Nanobody side chains at the surface of a BON domain protein

An aspartate in a loop marks the site considered here, on a BON domain-containing protein from Rhizobiaceae. The nanobody's CDR2 loop gathers around this acidic residue, while CDR3 lies against the neighbouring strands and helix. All structures and binding effects below are computed, and however reasonable they look, none has been measured.

The target sequence is MVFKHQHFHETSAEVEAEFPPGATLEGAVSDALASAGGVDASDVAVIARSSEVTLIGTVQLESEIARAEEVALNVAGVTTVRNELRFNRPM

The starting nanobody is EVQLVESGGGLVQAGGSLRLFCAASGFTISDYLMAWLRQAPGKRREWVAMITFRGSITYADSVKDRFTISRDNAKNTVSLQMNSLKPEDTAIYFCAALPPVGRPGGDYPNHWGQGTQVTVSS

Predicted starting complex, target first:
């Protein structure tokens, strides 16, 4: 059976200073979007480059586009959000 | 080895067409949002077209009705049909595979191709 590792490095909390800048920030924004109210981000992806985050994919309501940007901007380390989200129009 | 490899770029006259291909190896694209991005000289990288996790297809406004993205999960490839090309479409085009929000990092990394040059002459 293959599971994700739960590793506890004995080296201390400081050794895991988060320095792959894009990947760590992507994870933080992803977690924030997944837990935020007012947006369904299940069809969204996040790209980070330095402190700029790009949001792409689709949301269900037009209002969720701005909400997702707000959530991403509130994540520590994000200075700029490039919002490429679209919403699915109801028929 | 995990790779995304773009092909099909080249020089084409305005009004012409090109078809780009992106072949994935070492992973299955079916679990990913697949996107085409481009970067013109002196400009920021911008998304062009995507097929999302729920199967939605979206395009940047500048390419809507001219470009068509398609996915072939059996061949593990994505393509971009580019019609009615304009000089402003000149760019390096990149294929990307992106995991959905809420998946743990490390198990679902982003994958990026090296890019293929498209040059549209007037």
């Amino acid at each position: 059976m293959v599971f994700k590792h739960q590793h506890f490095h004995e080296t201390s909390a400081e050794v895991e200073a988060e320095f792959p800048p894009g990947a760590t920030l992507e994870g933080a924004v992803s977690d924030a979007l997944a837990s935020a109210g007012g947006v369904d981000a299940s069809d969204v992806a996040v790209i980070a480059r330095s402190s700029e985050v790009t949001l792409i994919g689709t949301v269900q309501l037009e209002s969720e586009i701005a909400r997702a940007e707000e959530v991403a901007l509130n994540v520590a380390g994000v200075t700029t959000v490039r919002n490429e989200l679209r919403f699915n129009r109801p028929m | 080895e995990v790779q995304l490899v773009e092909s099909g770029g080249g020089l084409v006259q305005a009004g012409g067409s090109l078809r780009l291909f992106c072949a994935a190896s070492g992973f299955t694209i079916s679990d990913y949002l697949m996107a085409w991005l481009r970067q013109a000289p002196g400009k920021r990288r911008e998304w062009v077209a995507m097929i999302t996790f729920r199967g939605s297809i979206t395009y940047a406004d500048s390419v809507k009705d001219r470009f068509t993205i398609s996915r072939d999960n059996a061949k593990n490839t994505v393509s971009l049909q580019m019609n009615s090309l304009k000089p402003e479409d000149t760019a390096i085009y990149f294929c990307a595979a992106l995991p959905p929000v809420g998946r743990p990092g490390g198990d679902y990394p982003n994958h990026w191709g090296q890019g293929t040059q498209v040059t549209v002459s007037s």

Numbering runs sequentially along each chain, without an antibody scheme, and residues belong to the nanobody unless assigned to the target. The aspartate is target D43. Each step is compared with the reference, the best design so far, and its edits are kept only if predicted binding improves.

Step 1, L33->Y + F53->M + P100->V + G102->F, greatly reduces predicted binding. In the reference, F53 of CDR2 rests on target D43, and G102 of CDR3 makes a backbone hydrogen bond to target S30. L33 and P100 only graze the surface. The variant has no reliable pose, so crowding by the new aromatic rings is only a possibility.

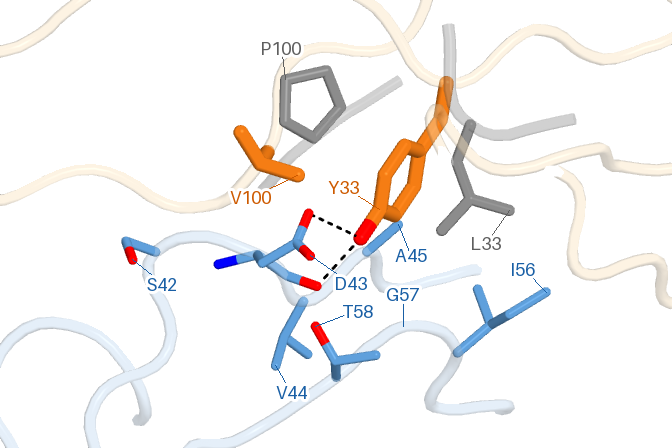
L33->Y and P100->V are shown near target D43, V44 and I56, with old side chains gray, new ones orange and target residues blue. Each close-up shows one of several predicted models, with close polar atoms joined by dashes; the description keeps to bonds found in a majority of the models.

Step 2, L33->W + V101->I + G102->S + D107->S, is expected to hurt badly. V101 of CDR3 ordinarily nestles among target S30, L33, A34, A41 and V44. This largely nonpolar pocket may lack room for isoleucine's extra carbon, but the variant cannot be placed with confidence, and other edits could be responsible.

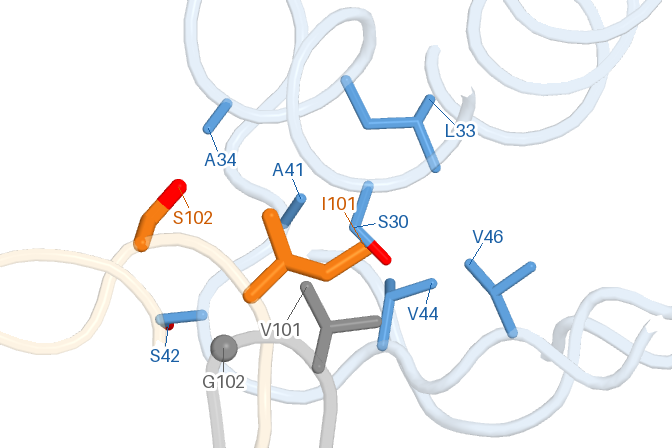
V101->I and G102->S appear beside target S30, L33, A34 and V44.

For step 3, S56->D + L98->S + G102->D + D107->Y, the predicted effect is negative. L98 of CDR3 covers target A45, I47 and I56, a hydrophobic strand surface that small, polar serine probably suits poorly. The new contacts are uncertain.

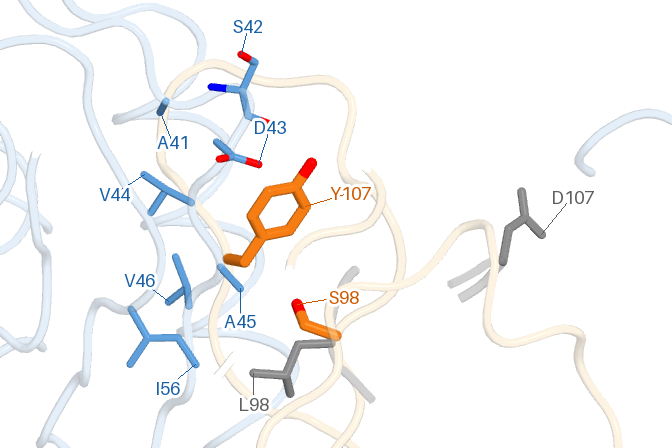
D107->Y and L98->S are overlaid on the reference pose near target V44, A45 and I56.

Step 4 makes T52->N + V101->Y, and predicted binding is sharply reduced. T52 hydrogen-bonds to target D43 in the reference, so both the aspartate and the valine pocket are involved. No dependable pose emerges, though tyrosine is plausibly too large for that pocket.

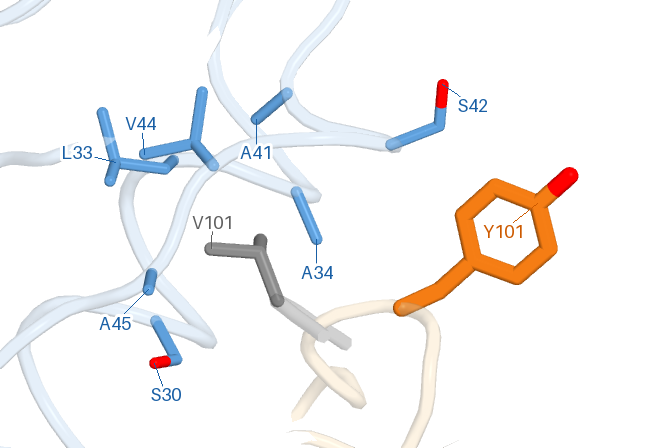
V101->Y is drawn with target S30, L33, A41 and V44.

With L33->Y + F53->A + L98->V + G102->H, step 5 has a strongly negative predicted effect. It shortens the side chains lying on target D43 and the hydrophobic strands, while enlarging two others. Lost packing and added bulk may both matter, but the binding geometry is unresolved.

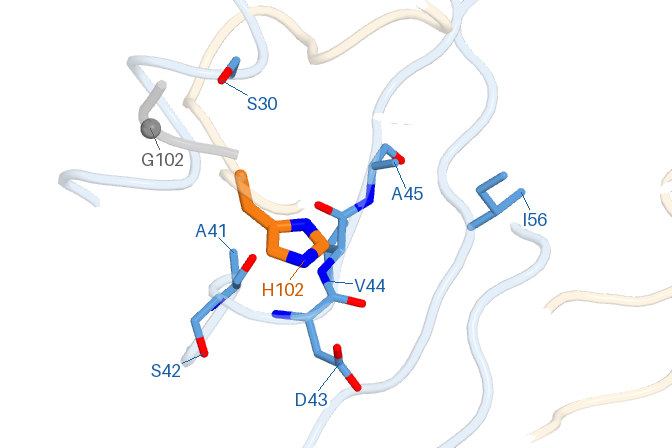
G102->H is superimposed on the reference pose near target S30, A41 and S42.

Step 6, S56->N + P104->R, leaves predicted binding essentially unchanged. Serine 56 in CDR2 scarcely reaches the target, whereas the longer asparagine hydrogen-bonds to target D43 and T58. Position 104 finds no lasting partner before or after. G102 loses its bond to target S30, which may offset the gain.

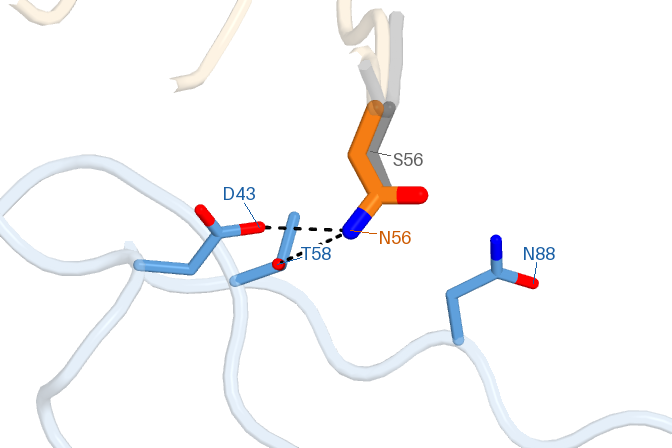
S56->N is shown with target D43, T58 and N88.

Step 7, L33->N + F53->R + G102->D + Y108->G, is expected to make little difference. The nanobody shifts, giving up the contacts of F53 with target D43 and the salt bridge from R54 to target D40. In exchange, L37 meets target I47 and D61 pairs with target R86. These gains may compensate, so the same edits need not be tolerated in the original pose.

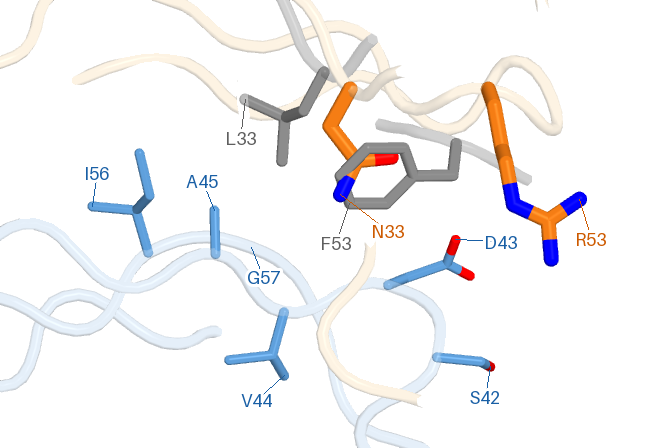
L33->N and F53->R appear near target D43, V44 and A45.

Step 8 combines S56->N + N110->R, and predicted binding is improved. N56 hydrogen-bonds to target D43, T58 and N88. In CDR3, arginine turns a hydrogen bond with target E26 into a salt bridge on the helix. Either edit could contribute, and both enter the new reference.

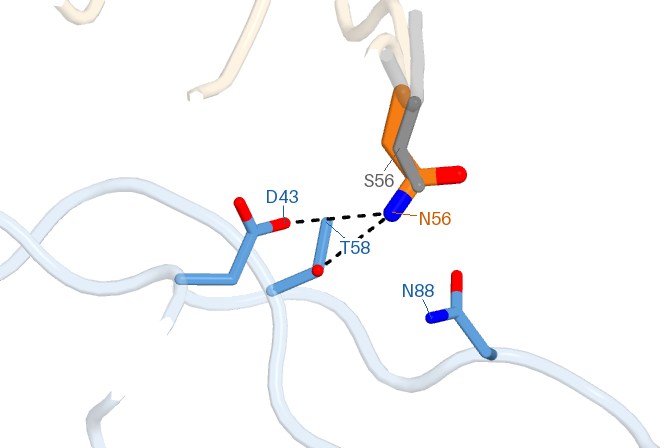
S56->N is drawn beside target D43, T58 and N88.

Step 9, N56->S + V101->W, is expected to hurt severely. It removes the amide that bonds to the target's loops and puts the largest side chain at the valine pocket. Overfilling is a reasonable inference, although there is no trustworthy pose to confirm it.

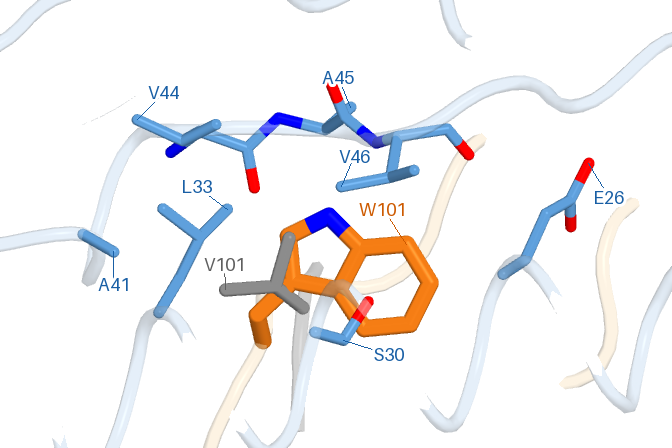
V101->W is shown among target S30, L33, A41 and V44.

In step 10, F53->R + P104->R, predicted binding is reduced. Salt bridges form from R104 to target D31 and from R54 to target D43. However, R53 hardly meets the target, where phenylalanine lay against target D43 and A45 and made a backbone hydrogen bond. The added charge pairs apparently fail to repay that loss.

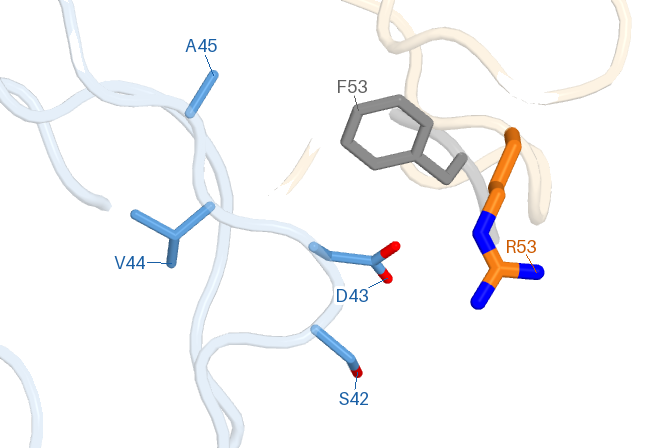
F53->R appears with target S42, D43 and A45.

The predicted effect of step 11, L33->V + G102->T, is strongly negative. In this reference, L33 of CDR1 sits against target A45 and I56, which the shorter valine no longer holds. T102 touches target S42, but glycine's bond to target S30 is gone. Either loss may be responsible.

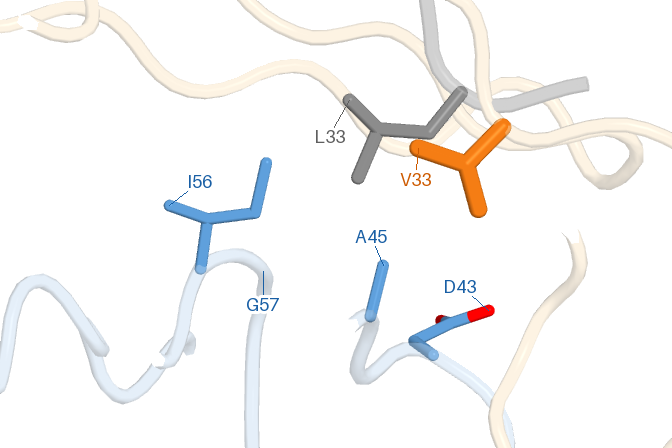
L33->V is drawn near target A45, I56 and G57.

Step 12, M50->V + R54->N + V101->I + R110->E, reduces predicted binding by a wide margin. It alters the packing of M50 on target I56, the contacts of R54 around target D43, and the pocket valine. Glutamate at 110 could also repel target E26. With the pose uncertain, these causes cannot be separated.

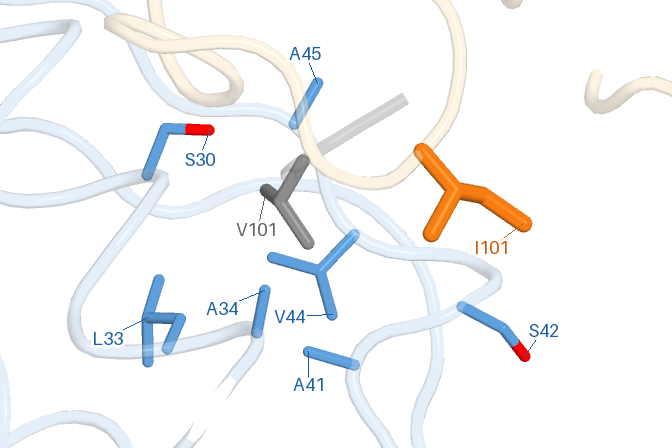
V101->I is laid onto the reference pose among target S30, L33, A34 and V44.

Step 13 makes N56->H + R110->Q, which is expected to hurt greatly. Histidine may not reproduce asparagine's hydrogen bonds, and neutral glutamine cannot form a salt bridge with target E26. No reliable pose is available to explain the size of the loss.

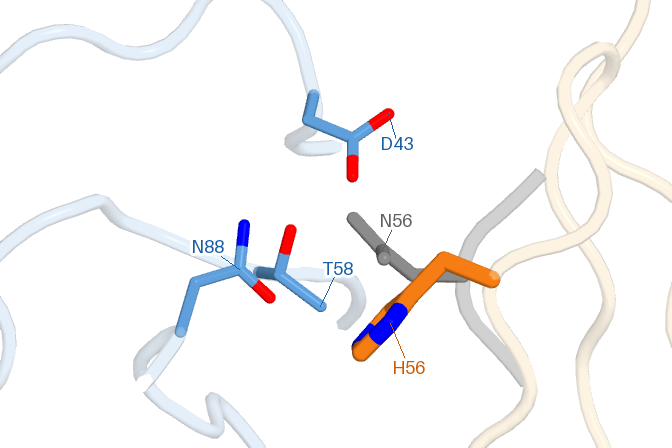
N56->H is overlaid on the reference pose beside target D43, T58 and N88.

For step 14, R54->K + N56->S + T58->L + G105->L, the predicted effect is positive. K54 preserves arginine's hydrogen bonds to target S42 and D43, while S56 gives up those of asparagine. Leucine at 58 in CDR2 extends the packing from target R86 to target G57 and T58, and L105 brushes the helix. Framework R44 also settles against target R82. Broader packing may outweigh the lost bonds, though no edit is tested alone. This variant becomes the reference.

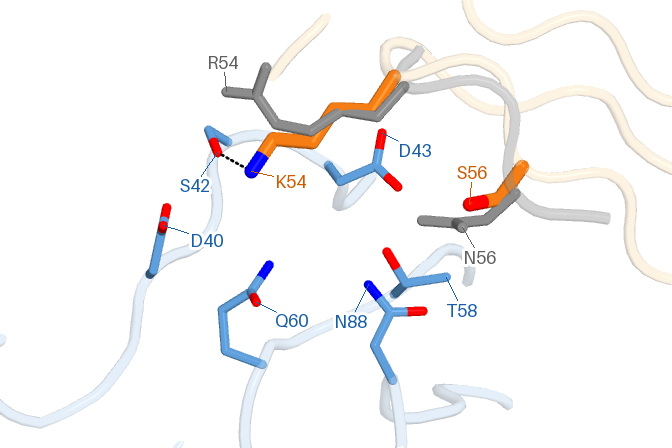
R54->K and N56->S are shown with target S42, D43, T58 and N88.

With step 15, Y59->V + L98->N + P99->S + V101->A, predicted binding is much reduced. N98 leaves the hydrophobic strands, and A101 stays in the pocket without reaching target L33 or A34. The faint contacts at 59 and 99 vanish, the pose shifts, and W47 loses its hydrogen bond to target E84. Diminished nonpolar contact from CDR3 is a likely cause.

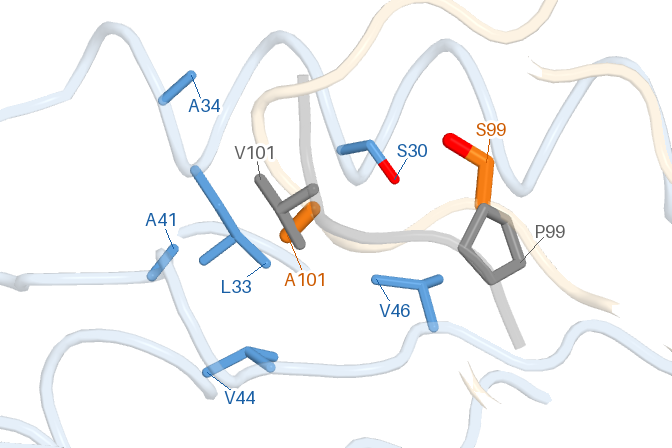
V101->A and P99->S appear near target S30, L33, A34 and V44.

Step 16, S56->N + R110->N, is expected to help, and both edits are kept. N56 again hydrogen-bonds to target D43 and T58, while N110 trades the salt bridge with target E26 for a hydrogen bond. Steps 8 and 16 change position 110 in opposite directions, which suggests that N56 is the useful common element, although step 6 shows that it does not guarantee a gain.

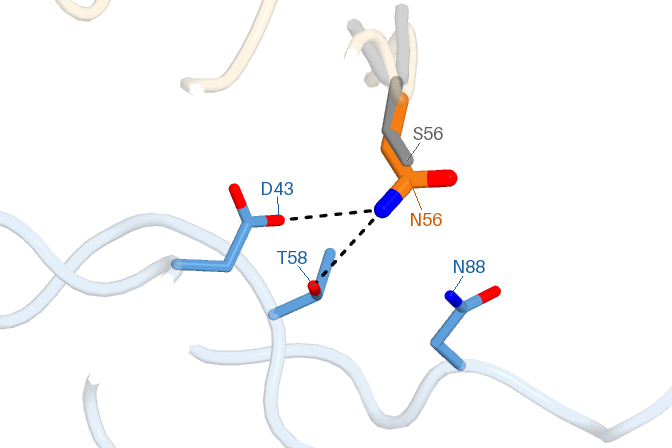
S56->N is shown next to target D43, T58 and N88.

The design from step 16 is the best overall, differing from the start by R54->K + S56->N + T58->L + G105->L. Its predicted binding is greatly improved over the start, and its interface is modelled with moderate confidence.

Its sequence is EVQLVESGGGLVQAGGSLRLFCAASGFTISDYLMAWLRQAPGKRREWVAMITFKGNILYADSVKDRFTISRDNAKNTVSLQMNSLKPEDTAIYFCAALPPVGRPLGDYPNHWGQGTQVTVSS

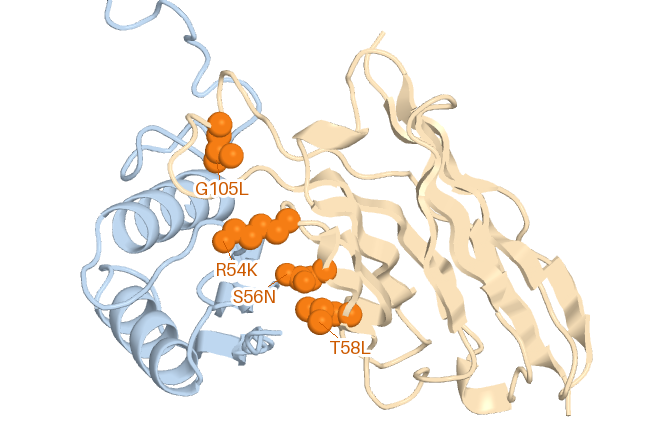
The whole final complex has the target in pale blue, the nanobody in pale orange and the side chains that differ from the start as orange spheres.

The predictions favor a binder that surrounds target D43 with hydrogen bonds, from T52, N56 and backbone contacts at 53 and 54. Beside these, they favor phenylalanine at 53 and leucine at 58 for packing, with lysine or arginine at 54. The hydrophobic strands at target A45, I47 and I56 suit the nonpolar L33, M50, L98 and W112. The pocket beside the helix suits valine at 101, with glycine following it. Toward the edges, R44 pairs with target E52, W47 bonds to target E84, and either asparagine or arginine at 110 serves target E26.

The predictions argue against resizing V101, shortening L98 or making it polar, and placing aromatic rings at 33 or 102, though all such edits come in combination with others. They also give no support to trading close packing for extra salt bridges.